# Shaping a minibinder against a bacterial AIG2-like protein

The starting design is a 74-residue minibinder of three helices and a short tail. Its target is a bacterial gamma-glutamylcyclotransferase AIG2-like domain-containing protein. All structures and effects on binding described here are computed, not measured.

Target sequence: MPLLFSYGTLQQKAVQLANFGRELTGTADSLPGYVVGEITITDARVLRESGKAVHPILRFTGNMQQQVAGVVFELTEAELARADDYEVDDYQRVMATLTSGMRCWIYTAKQEQ

Starting design: SLTPAQLIEIFLLIMIFLNRIRNSPKLSKKEKEQVKEIMKDTFSIFVELLKEAGATQEELRKALRIFRRFVHIF

Structure prediction before any mutation:
Amino acid sequence: MPLLFSYGTLQQKAVQLANFGRELTGTADSLPGYVVGEITITDARVLRESGKAVHPILRFTGNMQQQVAGVVFELTEAELARADDYEVDDYQRVMATLTSGMRCWIYTAKQEQ
Amino acid sequence: SLTPAQLIEIFLLIMIFLNRIRNSPKLSKKEKEQVKEIMKDTFSIFVELLKEAGATQEELRKALRIFRRFVHIF
Repeated sequence: MPLLFSYGTLQQKAVQLANFGRELTGTADSLPGYVVGEITITDARVLRESGKAVHPILRFTGNMQQQVAGVVFELTEAELARADDYEVDDYQRVMATLTSGMRCWIYTAKQEQ
Repeated sequence: SLTPAQLIEIFLLIMIFLNRIRNSPKLSKKEKEQVKEIMKDTFSIFVELLKEAGATQEELRKALRIFRRFVHIF
């Protein structure tokens, strides 16, 4: 059962229902060694009709005193694949260790080259 | 009564409008966050309206794809 750490609107029940057709059970946790930065969406499809969109993005710092609060959700493999389908190309999914010791997936900045 | 397709079209127009407000250089960072909260509330309302109109799961996902253009989900 894959676990996904969310600091975005996945916590909103309407988003869960629209994406998965079900409400998710979440557990509060924190992600050490990261901060929330900003990224401007570079995908021309997003920008053409609606203007620019600035989104939060996780940035690794290595400073374990810096933590991002969020919620861990249990997903099926199919649900995790659908989450990947919705994400923009600027993000990548990597495994991380939370403050609780739990290992879960996060979406963070895509690695350079 | 409005169909799911009509509701999705209206939702898109509202999101475009709200995003133009959010991008105004006259808004503070706090005010931009308030507009984002309005966008989230609008999405919640439209999910309920779509369900009442008999929208399929794929129609709900289409609304979510629109919403993701403006608000970070994961």

Binder helix 1 lies against the target loop carrying Ser50 and Lys52. Helices 2 and 3 cover a helical patch formed by target Ala14, Val15 and Ala18, and helix 3 also meets target Tyr86. The tail pairs with the backbone of target Thr9 and Leu10. Every mutation is in the binder and is made on the best design so far.

## Round 1: K51G/Q57F/R68P

Lys51 grazes target Leu17, Gln57 hydrogen-bonds to the backbone of target Leu17 and Ala18, and Arg68 bonds to and rests on target Tyr86. What happens when all three change?

Result: The variant scores below the start, which stays. No reliable pose emerges, so its contacts are unknown. Glycine and proline may weaken the helices, and phenylalanine cannot supply glutamine's hydrogen bonds.

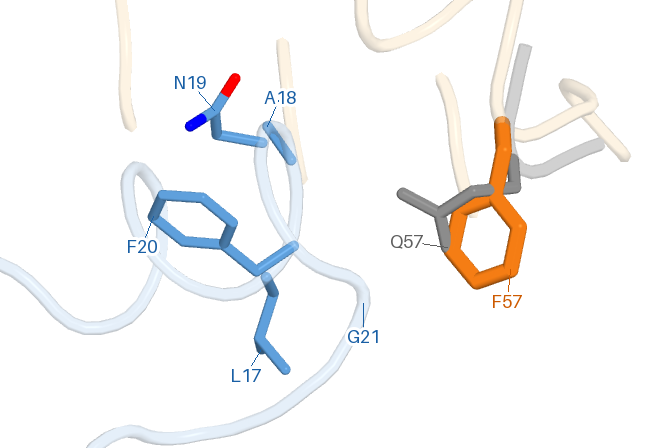
Q57F near target Leu17, Ala18 and Asn19, with the old side chain gray, the new one orange and target residues blue. Only one of the repeated predictions is pictured each time, with dashes for its possible hydrogen bonds; the text goes by what most predictions agree on, which may be fewer bonds.

## Round 2: S44L/R65Y

Ser44 hydrogen-bonds to target Gln12, and Arg65 lies against target Tyr86. How do more hydrophobic replacements fare?

Result: Predicted binding is about the same, and the start is retained. Leu44 trades the hydrogen bond for contact with target Ala14, while Tyr65 keeps target Tyr86 and bonds to target Asp43. Gains and losses may cancel.

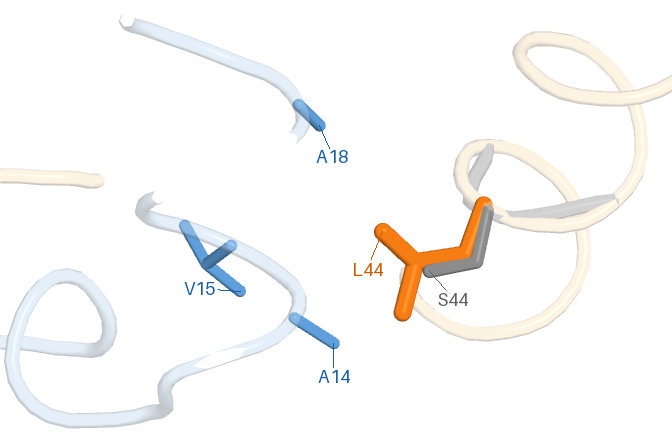
S44L near target Ala14, Val15 and Ala18, with the old binder laid onto the new pose.

## Round 3: S44D/F74H

Ser44 bonds to target Gln12, while the terminal Phe74 sits among target residues including Leu4, Leu10, Glu87 and Tyr107. What do aspartate and histidine do here?

Result: Predicted binding is far stronger, and both mutations carry forward. Asp44 keeps the bond to target Gln12. His74 hydrogen-bonds to target Glu87, and its backbone bonds to target Ser6, Tyr7 and Gly8. A polar ring plausibly suits this partly polar pocket, though either mutation could contribute.

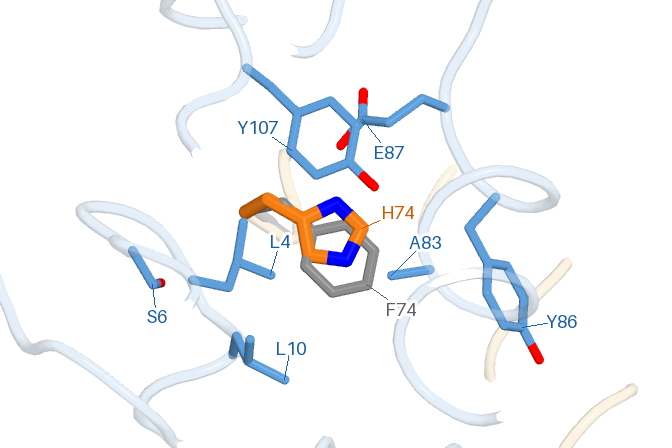
F74H among target Ser6, Leu10, Glu87 and Tyr107.

## Round 4: L64F/F67D/R69K

Leu64 contacts target Val15, Ala18, Asn19 and Tyr86, Phe67 covers target Thr9 and Val15, and Arg69 sits near the like-charged target Arg45. How does this combination compare?

Result: It scores far below the best design so far and is dropped. Lys69 forms a salt bridge with target Asp43, but Phe64 loses target Ala18 and Asp67 hardly reaches target Val15. Binder His72 also loses hydrogen bonds. Poorer nonpolar packing may outweigh the new charge pair.

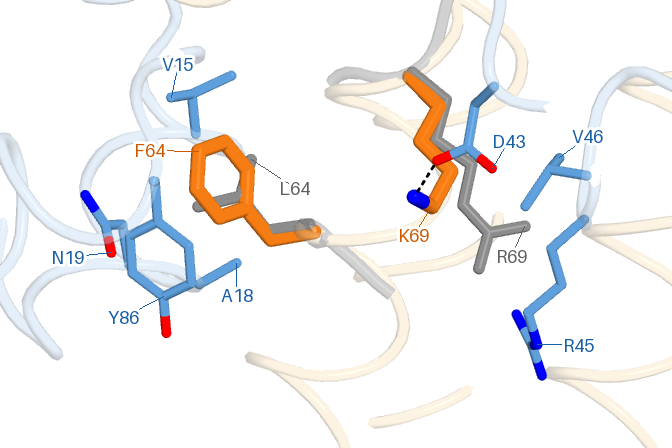
R69K and L64F with target Val15, Asp43, Arg45 and Tyr86.

## Round 5: H72G

In the tail, His72 hydrogen-bonds to target Tyr7 and Tyr91 and touches target His55 and Pro56. What follows from removing its side chain?

Result: The mutation is computed to be favorable and is kept. Gly72 bonds through its backbone to target Thr9 and His55, and binder His74 gains backbone bonds to target Thr9. Glycine's small size and flexibility probably let the tail settle differently, repaying the lost ring contacts.

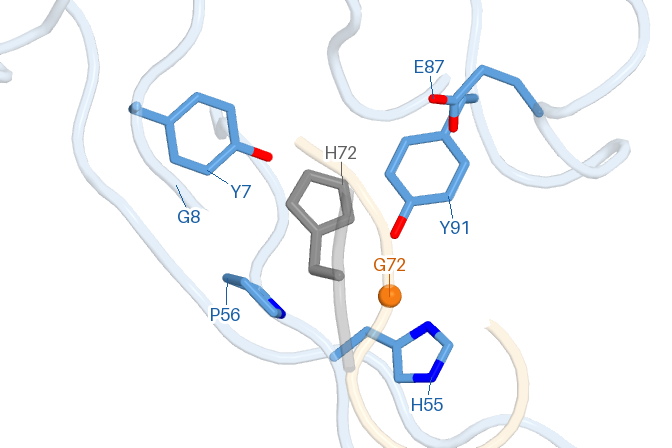
H72G beside target Tyr7, His55, Pro56 and Tyr91.

## Round 6: D44F/F67H/F70Y

Asp44 bonds to target Gln12, Phe67 rests on target Thr9 and Val15, and Phe70 meets target Val46. Do the new rings help or hurt?

Result: The set is predicted to destabilize the complex greatly and is discarded. Tyr70 adds a hydrogen bond to target Glu49, but Phe44 gives up the one to target Gln12, and His67 only skims the surface. The changes at 44 and 67 are the likelier causes.

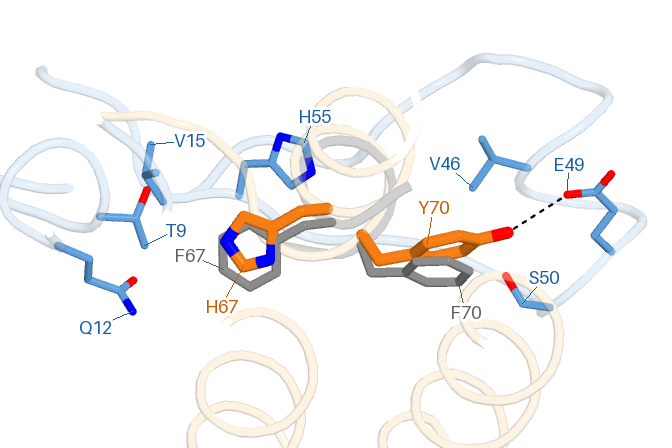
F70Y and F67H with target Thr9, Val15, Val46 and Glu49.

## Round 7: F70Y/I73V/H74F

Phe70 touches target Val46, and Ile73 lies against target Leu10, Val15 and Tyr86. His74 now bonds to target Tyr91 and the backbone of target Pro56. How do these substitutions fare?

Result: The variant underperforms in silico and is set aside. Tyr70 bonds to target Glu49. Val73 makes backbone bonds but loses isoleucine's packing, and the Phe74 ring cannot replace histidine's hydrogen bonds. Either tail change could account for the decline.

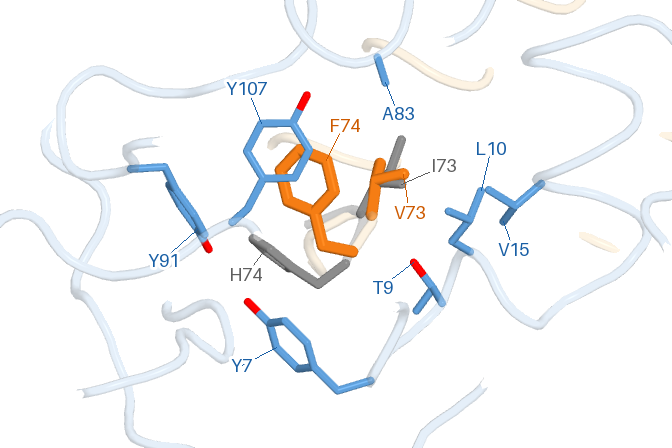
H74F and I73V near target Tyr7, Leu10, Val15 and Tyr91.

## Round 8: V47Y/R69D

Val47 touches target Ala14, and Arg69 lies on target Val46, close to target Arg45. What comes of a larger side chain and a reversed charge?

Result: The variant scores about level with the best design so far, which stays. Tyr47 extends to target Leu17 and Ala18, while Asp69 removes the like-charge pairing and touches target Ala44. The contacts do not explain why these apparent gains bring no benefit.

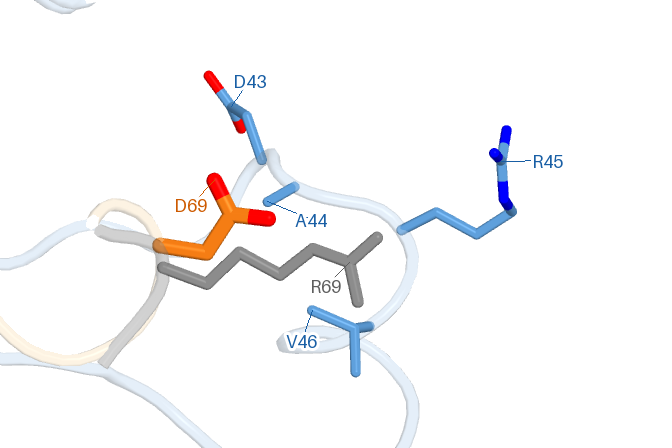
R69D beside target Asp43, Ala44, Arg45 and Val46.

## Round 9: F67Q

Phe67 covers target Thr9 and Val15. What is the effect of glutamine in its place?

Result: Predicted binding is weaker, so phenylalanine stays. Gln67 only brushes target Thr9 and Gln12 and loses target Val15. This single mutation suggests that the patch prefers a nonpolar ring, consistent with rounds 4 and 6.

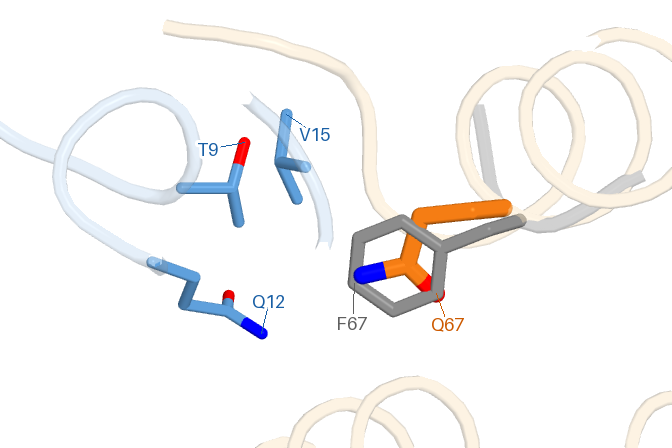
F67Q near target Thr9, Gln12 and Val15.

## Round 10: F70Y

Phe70 leans on target Val46. What does adding a hydroxyl do on its own?

Result: The mutation is computed to be neutral and is not adopted. Tyr70 keeps that contact and bonds to target Glu49, perhaps merely replacing bonds to water. The declines in rounds 6 and 7 therefore probably stem from the accompanying mutations.

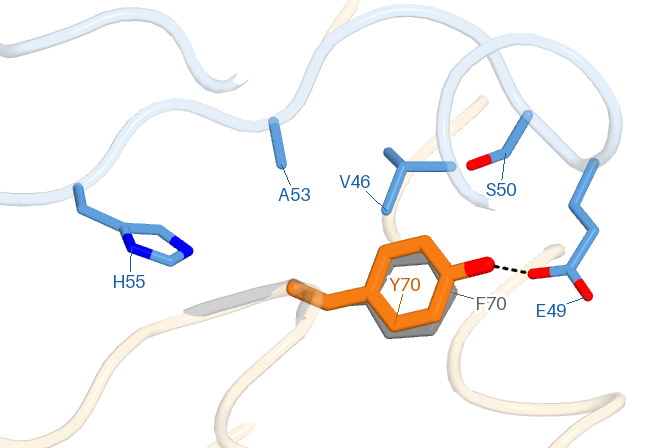
F70Y near target Val46, Glu49 and Ser50.

## Round 11: V47I

Val47 sits against target Ala14. Does one more carbon change anything?

Result: Predicted binding is essentially unchanged, and valine remains. Ile47 touches the same alanine, so the extra bulk appears to find nothing new to cover.

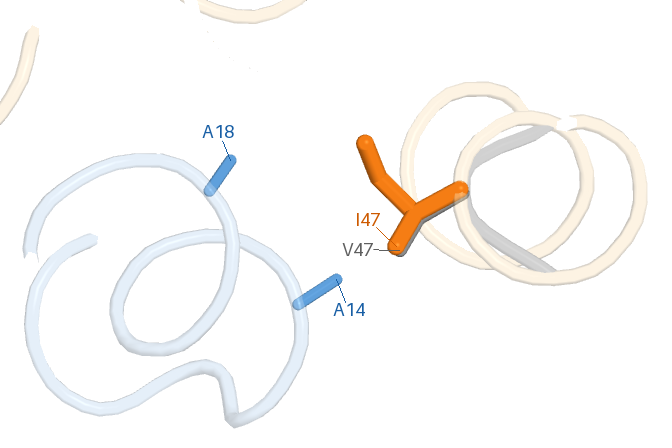
V47I beside target Ala14 and Ala18.

## Round 12: V47W/R61H/H74F

Val47 meets target Ala14, Arg61 lies against the like-charged target Arg82, and His74 bonds to target Pro56 and Tyr91. How does this trio compare?

Result: It is computed to be strongly unfavorable and is dropped. Trp47 reaches target Leu17 and Ala18, and His61 bonds to the backbone of target Ala18 and Asn19. Phe74 loses the ring's hydrogen bonds and the backbone pairing with target Thr9 and Leu10. H74F, shared with round 7, is a plausible but unisolated cause.

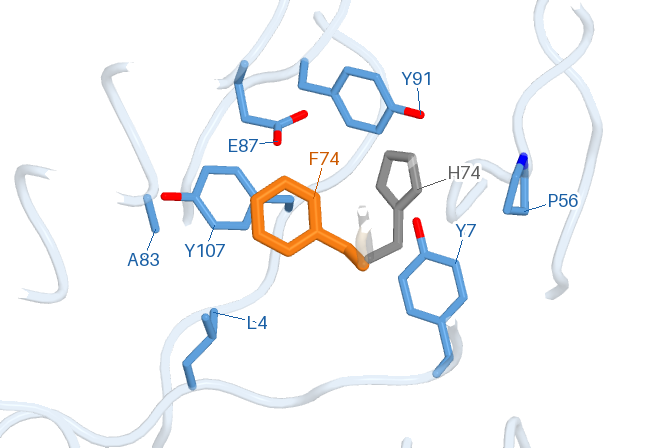
H74F among target Tyr7, Pro56, Glu87 and Tyr91.

## Round 13: R65M

Arg65 rests on target Tyr86. What happens with a long but uncharged side chain?

Result: The variant performs about equally in silico, and arginine stays. Met65 lies on the same tyrosine, suggesting that this contact does not depend on charge.

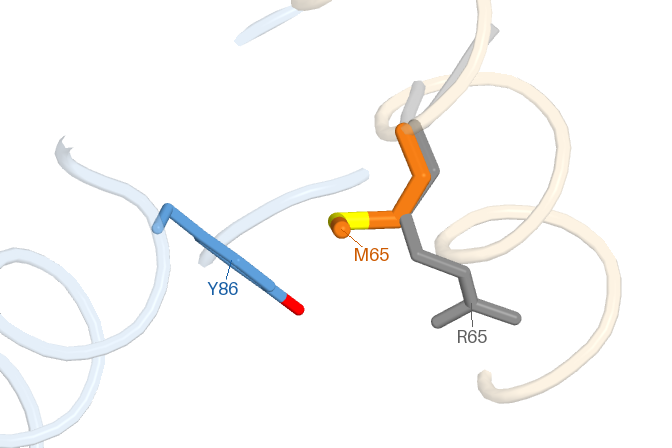
R65M against target Tyr86.

## Round 14: P25E/R68S/F70Y

Pro25, in a loop, has no lasting contact with the target. Arg68 lies on target Tyr86 and bonds to its backbone, and Phe70 touches target Val46. What is the joint effect?

Result: The variant scores above the best design so far, and all three mutations carry forward. Glu25 still makes no steady contact. Ser68 keeps the hydrogen bonds without the packing, and Tyr70 only grazes the target around Ala53. Binder Arg61 regains a bond to the backbone of target Asn19. These contacts neither clearly explain the gain nor single out a mutation.

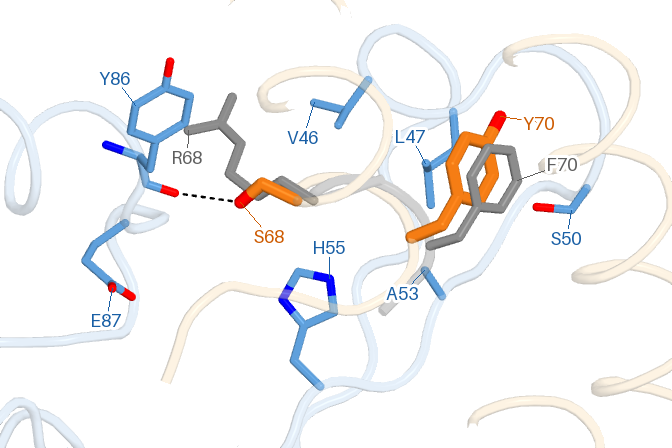
F70Y and R68S with target Val46, Ala53, His55 and Tyr86.

## Round 15: L64E/F67Y

Leu64 nestles among target Val15, Ala18, Asn19 and Tyr86, while Phe67 covers target Thr9 and Val15. How do more polar side chains fare?

Result: Predicted binding is far weaker, and neither mutation is kept. Tyr67 retains its packing and bonds to target Gln12, while Glu64 loses target Tyr86. A charge against this largely nonpolar patch is probably costly, although the hydroxyl may contribute too.

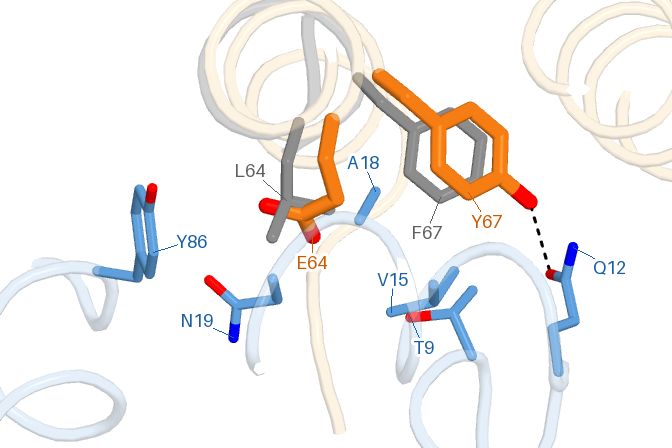
L64E and F67Y near target Gln12, Val15, Ala18 and Tyr86.

## Round 16: K40I/R65K/Y70W

Lys40 runs along target Thr9 and Gln12, Arg65 meets target Tyr86, and Tyr70 lightly touches the target near Ala53. What do these replacements bring?

Result: The variant underperforms by a wide margin in silico and is discarded. Trp70 contacts target Val46, Ser50 and Ala53, and Lys65 keeps target Tyr86. Ile40 scarcely reaches target Thr9, and both it and binder Asp44 lose their bonds to target Gln12. That loosening may explain the drop, but tryptophan's bulk cannot be excluded.

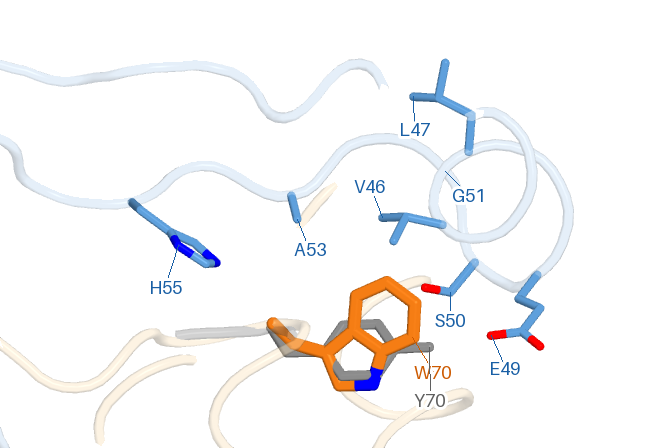
Y70W beside target Val46, Ser50 and Ala53.

## Round 17: N23F/L64G/S68T

Asn23 bonds to the backbone of target Lys52, Leu64 covers the patch around target Val15, and Ser68 bonds to the backbone of target Tyr86. Which way does this set move the prediction?

Result: It is predicted to destabilize the complex and is not kept. Phe23 lies on target Lys52 and Val54, but neither it nor Thr68 retains the old side-chain bond. Gly64 hardly meets the target. Lost leucine packing and lost hydrogen bonds could both matter.

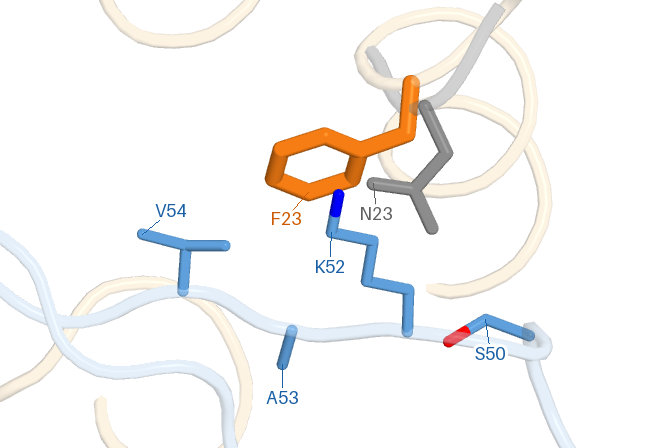
N23F near target Ser50, Lys52 and Val54.

## Round 18: V71M

Val71 makes only glancing contact with target Thr9, Val54, His55 and Pro56. What does a longer side chain do?

Result: Predicted binding is about the same, so valine stays. Met71 also just brushes the target, suggesting that this side chain contributes little to the interface.

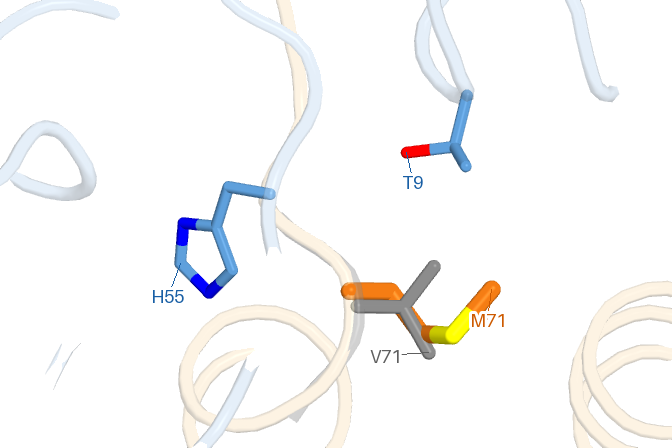
V71M near target Thr9 and His55.

## The overall best design

The round 14 design, carrying P25E/S44D/R68S/F70Y/H72G/F74H, is the best overall. It scores far above the start, and its interface is predicted with confidence.

Final sequence: SLTPAQLIEIFLLIMIFLNRIRNSEKLSKKEKEQVKEIMKDTFDIFVELLKEAGATQEELRKALRIFSRYVGIH

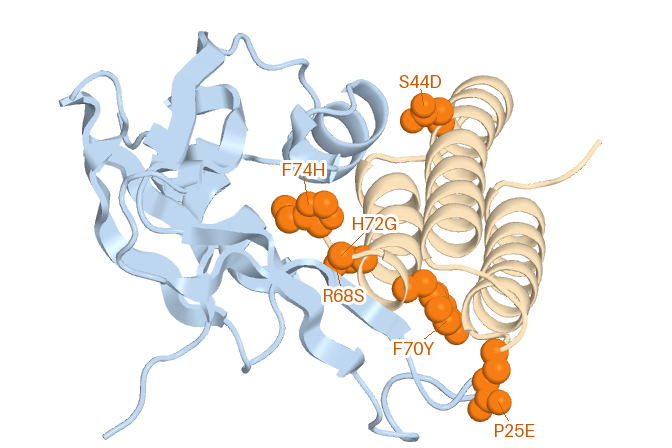
The whole final complex, with the target pale blue, the binder pale orange and side chains that differ from the start as orange spheres.

## What this target wants from a binder

The predictions favor nonpolar cover around target Val15, supplied by binder Leu64 and Phe67. Every variant replacing either scores lower, although only position 67 is tested alone. In the tail they favor a flexible Gly72, with Ile73 providing packing and a polar His74 whose backbone pairs with target Gly8, Thr9 and Leu10.

The favored design also holds target Gln12 with binder Lys40 and Asp44, and bonds to the target backbone through polar Asn23 and Ser68. The evidence for these, as for binder positions 73 and 74, comes from combined mutations. Binder positions 47, 65, 69, 70 and 71 each accept some substitution with little predicted effect.

The predictions argue against charge, a bulky ring or glycine at binder position 64, polar side chains at 67, proline within helix 3 and phenylalanine at 74. New contacts elsewhere are not expected to make up for disturbing the nonpolar patch or the tail's fit.